Researcher: The design is a 72-residue minibinder against a bromodomain-containing protein from Candida tenuis.

Target: MSPAVGSNKRFQTIAINLINNIQSHRFSSLFLQPVSKREVPDYYEIIHEPKDLKSIMKAVKGKSDESYNSLQQLERDVMLMFANCIMFNHSDKDLVNLARTMRDDAVNTFKLFKEAEM

Starting design: MSEREKLKELIKKFYKILEEFENDENEEKVREKFQELIEEISRVGDNGQALAEVLREMLEDFLDRRDEERRQ

Predicted structure:
């Protein structure tokens, strides 16, 4: 087996497990799927690069036009997902604090998975 | 211009600078652009102040990620 093929499958397995961990977080419900344009019509006027865990998982599994070659690229999209939530909901301090908490937990999750990858 | 409309316009600039960060090699210039944007956001009322605080935190995360990528 070539190193490139083995690395891709290993990365994919690690990334799937990492995203599953984030999806199980107690505050994850807002992030599980794309925000509905019909229910929140202003969302896409404000948030120009939307991210959600369903779309991210599809990209991890190679089932979308987007793809990830590293945990750093995956982390960028997860952190943008939290930033979008905070930017859109900035006046709702309770929601902002929930998003910040989940973001901090996700940062720690990425650190743990990056250490295991070394 | 209302607080909401000011923040909406400033958020558009955020995505533009983020694109430059991902594609541009001049990290110092992009860092300055983020910092200037965050300061501008912070002057848009209490909501802008709160948003800027969180965006400063996120900027640190993005910079740490960039440093990790360069080590590979």
């Amino acid at each position: 087996m070539s190193p490139a093929v083995g690395s891709n499958k290993r990365f994919q397995t690690i990334a799937i497990n990492l995203i599953n961990n984030i999806q199980s977080h107690r505050f994850s419900s807002l992030f599980l799927q794309p925000v509905s344009k019909r229910e929140v019509p202003d969302y896409y006027e404000i948030i120009h690069e939307p991210k959600d865990l369903k779309s991210i998982m599809k990209a991890v599994k190679g089932k979308s036009d987007e793809s990830y070659n590293s945990l750093q690229q995956l982390e960028r999209d997860v952190m943008l997902m939290f930033a979008n939530c905070i930017m859109f909901n900035h006046s709702d301090k309770d929601l902002v604090n929930l998003a910040r908490t989940m973001r901090d937990d996700a940062v720690n999750t990425f650190k743990l998975f990056k250490e295991a990858e070394m | 211009m209302s607080e909401r409309e000011k923040l909406k316009e400033l958020i558009k600039k955020f995505y533009k600078i983020l694109e430059e960060f991902e594609n541009d090699e001049n990290e110092e210039k992009v860092r300055e652009k983020f910092q200037e944007l965050i300061e501008e956001i912070s002057r848009v009322g209490d909501n802008g102040q709160a948003l800027a605080e969180v965006l400063r935190e996120m900027l640190e995360d993005f910079l740490d990620r960039r440093d990790e990528e360069r080590r590979q």

How does it sit?

Modeller: All the structures and binding outcomes here are computed, not measured. The binder lays helices 1 and 3 against a largely helical surface. Its I11, F14, Y15, L51 and L55 gather around the target's M87, while its E22 and E57 form salt bridges with target arginines. Each variant is compared with its parent, the best design so far.

Researcher: What does Y to D at position 15 do?

Modeller: In helix 1, Y15 lies against the target's I47, H48, E49 and M87 and hydrogen-bonds to its N84. Predicted binding is greatly reduced, and the variant cannot be placed reliably. Aspartate probably leaves the ring's space empty while bringing negative charge near E49.

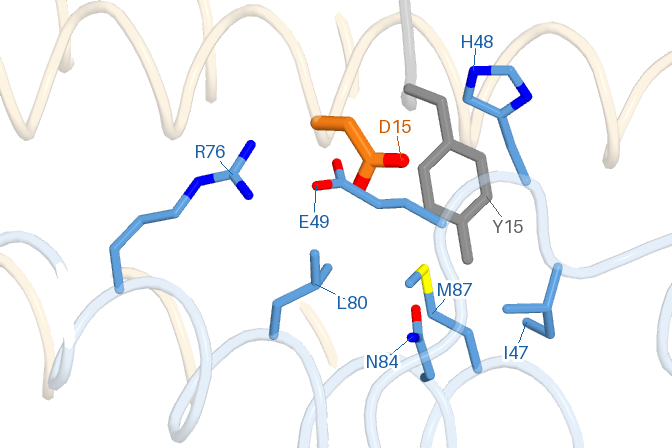
Y to D at position 15, with the old side chain gray, the new one orange, and target I47, H48, E49, R76, L80, N84 and M87 blue. Each close-up shows one of several predicted models, with close polar atoms joined by dashes; the text goes by what most predictions agree on, which may be fewer bonds.

Researcher: And I to L at position 11 with Y to F at position 15?

Modeller: I11 touches the target's I46 and M87, one turn from Y15 and its bond to target N84. The pair is computed to be strongly unfavorable, with no dependable pose. Losing the hydroxyl or moving the aliphatic branch could each spoil the fit.

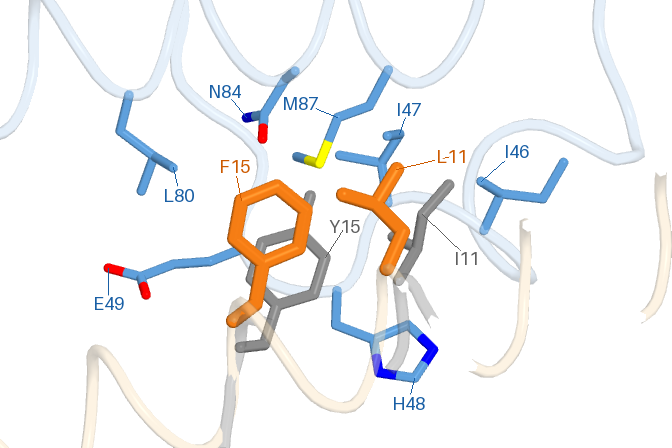
I to L at position 11 and Y to F at position 15, overlaid on the parent's pose near target I46, N84 and M87.

Researcher: What about E to P at position 57?

Modeller: E57, in helix 3, pairs with the target's R100 and R103. The variant is predicted to bind far more weakly, and its placement is uncertain. Proline removes the charge and lacks a backbone amide hydrogen, so it may also distort the helix.

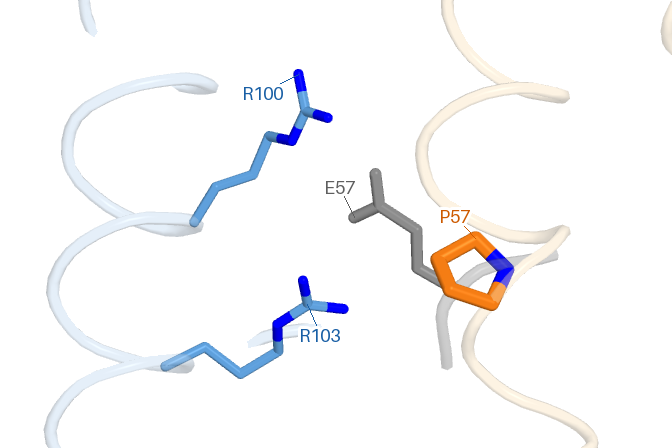
E to P at position 57, overlaid on the parent's pose beside target R100 and R103.

Researcher: How about F to A at position 14 with L to M at position 51?

Modeller: Both touch the target's M87, and L51 also meets its I86 and H90 from helix 3. Predicted binding falls sharply, leaving no trustworthy arrangement. Removing a ring and introducing a flexible chain may loosen the cluster around M87, though neither swap can be singled out.

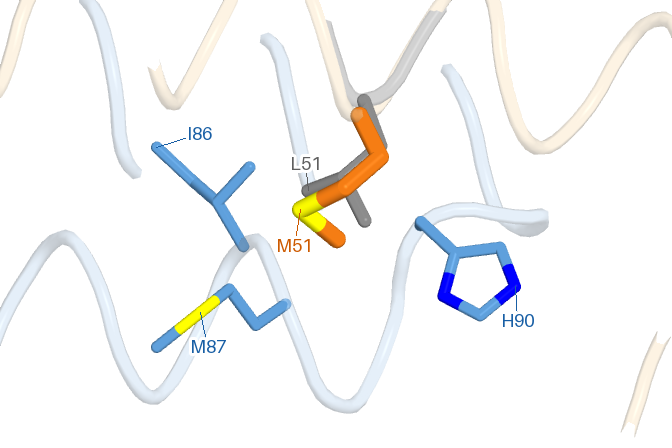
L to M at position 51, overlaid on the parent's pose with target I86, M87 and H90.

Researcher: What comes of F to D at position 62 with R to D at position 65?

Modeller: F62 in helix 3 and R65 in the following loop both lean on the target's R76. The combination is computed to be highly unfavorable, and no clear binding mode emerges. Acids might seem to suit an arginine, but short aspartates probably cannot replace the packing of these larger side chains.

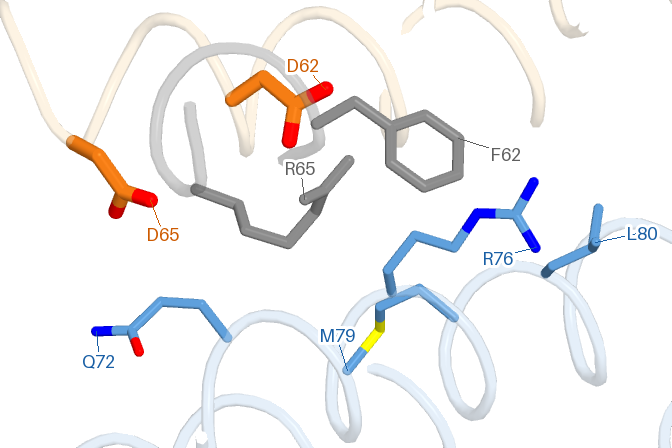
F to D at position 62 and R to D at position 65, overlaid on the parent's pose with target Q72, R76, M79 and L80.

Researcher: And L to M at position 18?

Modeller: L18, in helix 1, rests against the target's L80. Predicted binding is much reduced, without a reliable pose to explain why. Both side chains are hydrophobic, so leucine's branched shape may be what matters.

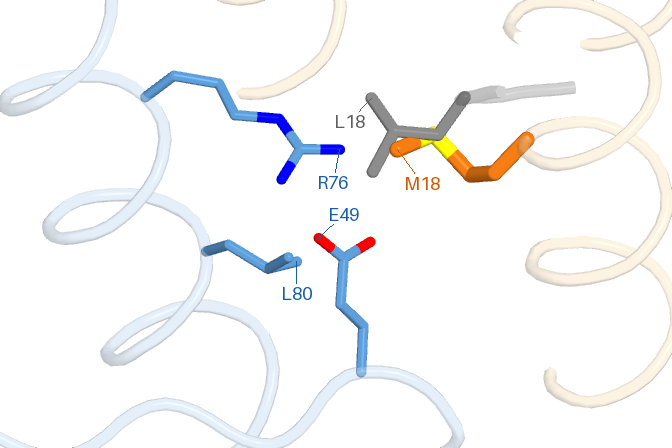
L to M at position 18, near target E49, R76 and L80.

Researcher: What about E to D at position 22 with E to L at position 69?

Modeller: E22 in helix 1 forms a salt bridge with target R76, and E69 in the tail touches target Q72. Predicted binding is improved, and this variant becomes the parent. D22 keeps the bridge, while L69 has no steady partner. The binder's F14 gains target L80, and its L18 gains target R76, which its R65 releases. Binder E68 leaves the like-charged target E75, also giving up a bridge to target K114. Closer packing or less repulsion may help, but the swaps' shares are unknown.

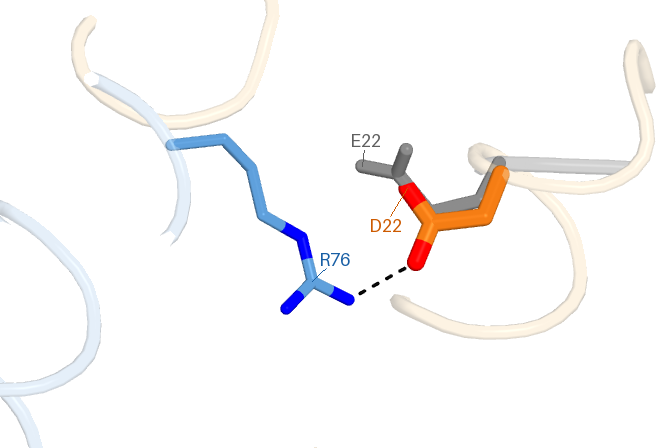
E to D at position 22, beside target R76.

Researcher: What does L to I at position 51 do?

Modeller: L51 sits against the target's I86, M87 and H90. This variant is predicted to bind more weakly. I51 keeps M87 and H90 but loses I86, although binder E53 and D61 gain target R100 and V107, respectively. Branching nearer the backbone probably fits this patch less well.

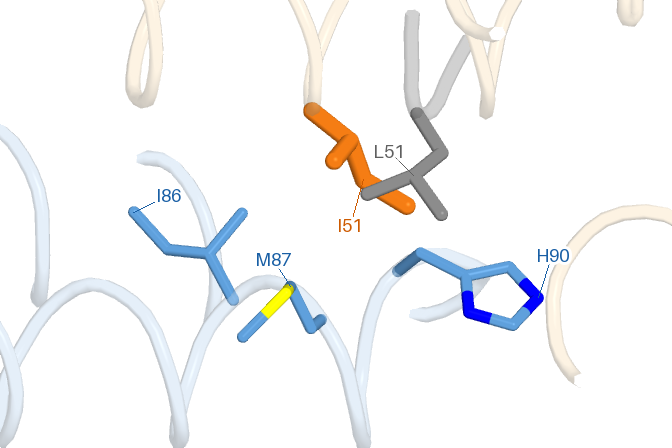
L to I at position 51, with target I86, M87 and H90.

Researcher: And R to D at position 65 by itself?

Modeller: In this parent, the loop residue R65 has no lasting contact with the target. The swap is computed to be unfavorable. D65 bridges to target K114 but sits near target E75, and binder L55 loses target M87. Repulsion and lost packing plausibly outweigh the new salt bridge.

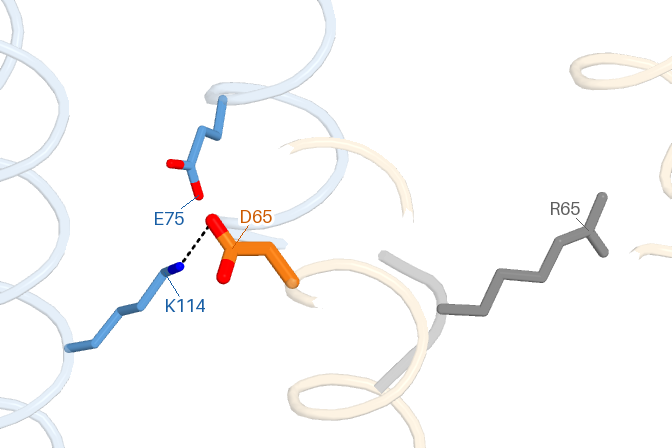
R to D at position 65, with the parent overlaid on the new pose near target E75 and K114.

Researcher: How does M to Y at position 58 fare?

Modeller: M58 reaches from helix 3 to the target's F82, A83, I86 and R103. Predicted binding is reduced. Tyrosine keeps A83 and picks up target M79 but loses the others, and binder D61 ends up near the target's acidic D104. A rigid ring apparently cannot follow the surface as methionine does.

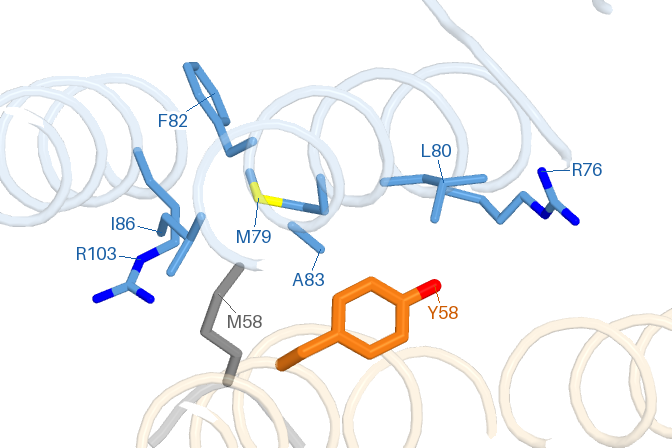
M to Y at position 58, with target residues including M79, F82, A83, I86 and R103.

Researcher: What about Y to F at position 15 alone?

Modeller: Y15 still contacts the target's I47, H48, E49 and M87, with its hydrogen bond to N84. The variant is predicted to bind much more weakly and has no convincing pose. Only the hydroxyl is removed, which suggests that the bond to N84 is a key anchor.

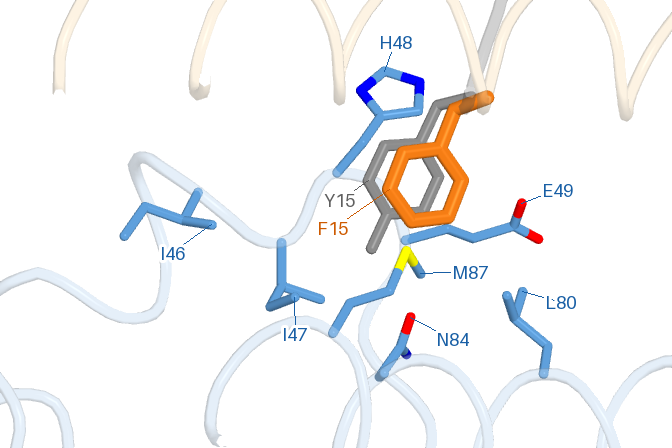
Y to F at position 15, with target residues including I47, H48, E49, N84 and M87.

Researcher: And Y to N at position 15 with L to I at position 51?

Modeller: Y15 bonds to target N84, L51 touches target I86 and H90, and both meet target M87. Predicted binding drops steeply, and the new contacts cannot be trusted. Asparagine can hydrogen-bond but is probably too short to stand in for tyrosine, and isoleucine is already computed to be unfavorable alone.

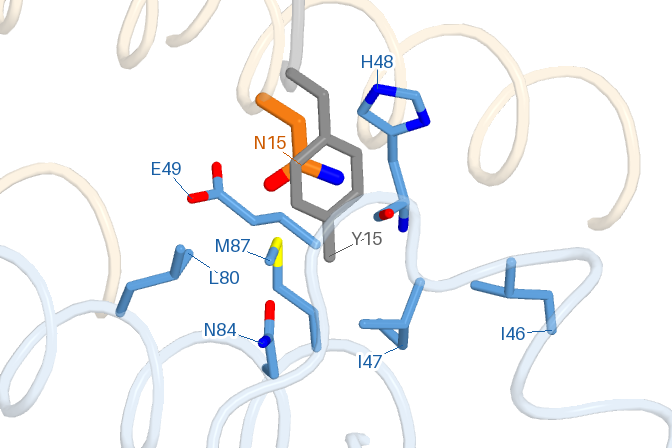
Y to N at position 15, with target residues including I47, H48, N84 and M87.

Researcher: What happens with E to T at position 57 and R to Y at position 66?

Modeller: Here E57 pairs with target R100, while the loop residue R66 grazes target Q72. Together the swaps are computed to be very unfavorable. T57 only brushes target R103, and Y66 finds no stable contact. The lost salt bridge is a likely cause, as is threonine's poor fit to helices, though Y66 may contribute.

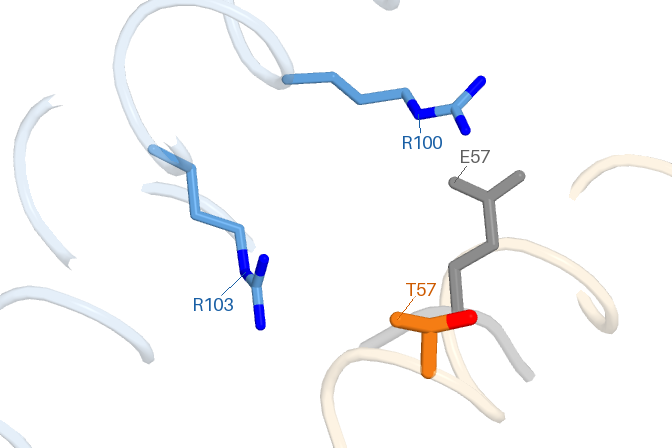
E to T at position 57, beside target R100 and R103.

Researcher: How about L to N at position 18 with L to F at position 55?

Modeller: L18 lies against the target's R76 and L80, and L55 in helix 3 against its M87. Predicted binding is greatly reduced. F55 retains M87, but N18 loses L80 and merely skims target E49 and R76. Binder V54 also loses target R100. A polar residue probably suits L80 poorly, although the bulkier F55 could share the blame.

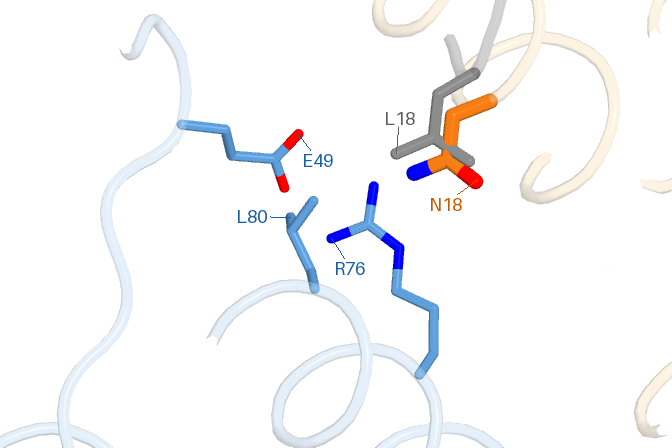
L to N at position 18, near target E49, R76 and L80.

Researcher: What does E to F at position 57 do?

Modeller: E57 holds the salt bridge to target R100. Far weaker binding is predicted, with no well-defined placement. Phenylalanine cannot balance the arginine's charge, which may account for the loss.

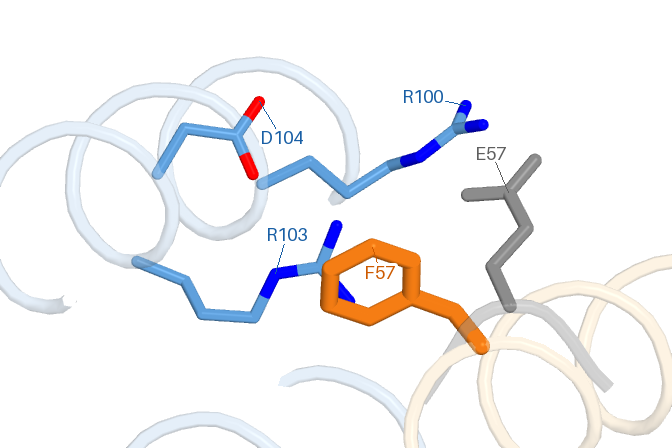
E to F at position 57, overlaid on the parent's pose with target R100, R103 and D104.

Researcher: And D to F at position 61?

Modeller: D61, in helix 3, touches target M79 and forms a salt bridge with target R103. The variant is predicted to bind more tightly and becomes the parent. F61 gives up the bridge and lies against the target's E75, M79 and V107, while binder L18 loses target R76. The ring probably covers the nonpolar surface of M79 and V107 better than a small acid can.

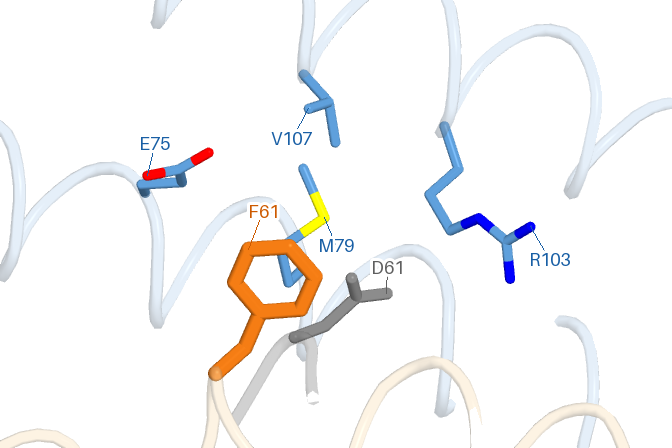
D to F at position 61, with target E75, M79, R103 and V107.

Researcher: What about L to A at position 18?

Modeller: L18 now touches just L80 on the target. The swap is computed to be strongly unfavorable. A18 makes no consistent contact, and the binder's N47, L51 and F61 lose target S91, I86 and E75, respectively. Those distant losses suggest that leucine helps seat the whole binder, in keeping with the methionine and asparagine variants.

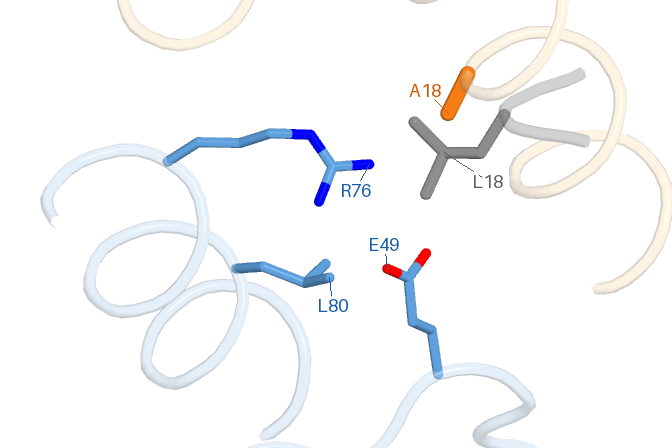
L to A at position 18, near target E49, R76 and L80.

Researcher: And E to F at position 57 on this parent?

Modeller: With F61 present, E57 bridges to the target's R100 and R103. Predicted binding is reduced. The pose shifts, and F57 meets target M79, R103 and V107. Binder E53 takes over the arginines and binder K8 pairs with target E45, but the binder's L51, V54 and L55 lose target I86, R100 and M87, respectively. The new contacts seem not to repay the disturbed central packing.

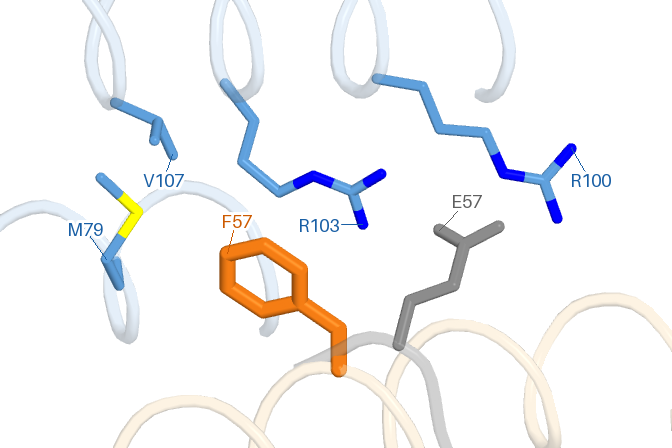
E to F at position 57, with target M79, R100, R103 and V107.

Researcher: Which design is best overall?

Modeller: It carries E to D at position 22, D to F at position 61 and E to L at position 69: MSEREKLKELIKKFYKILEEFDNDENEEKVREKFQELIEEISRVGDNGQALAEVLREMLEFFLDRRDELRRQ

Its predicted binding is greatly improved over the start, and its interface is modelled with confidence. In this complex, L69 touches target Q73, and D22 lies near the like-charged target E49 with no bridge to R76, so the contacts do not settle why that pair of swaps helps.

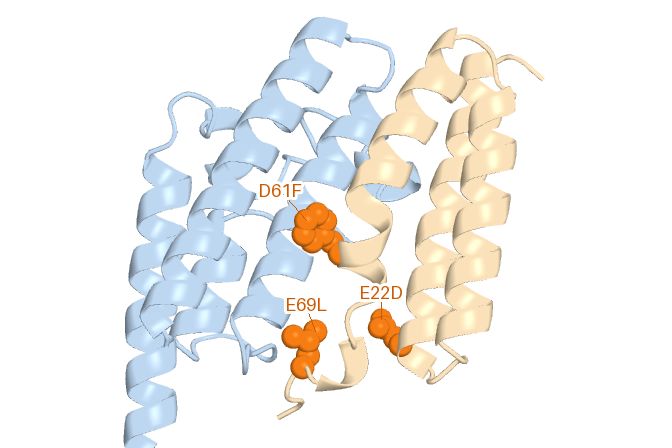
The whole final complex, with the target pale blue, the binder pale orange and side chains that differ from the start as orange spheres.

Researcher: What does this target want from a binder?

Modeller: The predictions favor a hydrophobic cluster around target M87, supplied by the binder's I11, F14, Y15, L51 and L55. Position 15 calls for tyrosine, apparently for both its reach and its bond to target N84. Leucine is preferred at 18, against target L80, and at 51, against target I86. Further along helix 3, the predictions favor glutamate at 57 facing target R100 and R103, flexible methionine at 58, and phenylalanine at 61 over target M79 and V107. Binder F62 covers target M79, L80 and A83, though its contribution is not isolated.

They argue against removing the hydroxyl at 15, reshaping those leucines, putting tyrosine at 58, losing the charge at 57, or placing an acid at 65 near target E75. New salt bridges do not appear to compensate for lost packing at the center.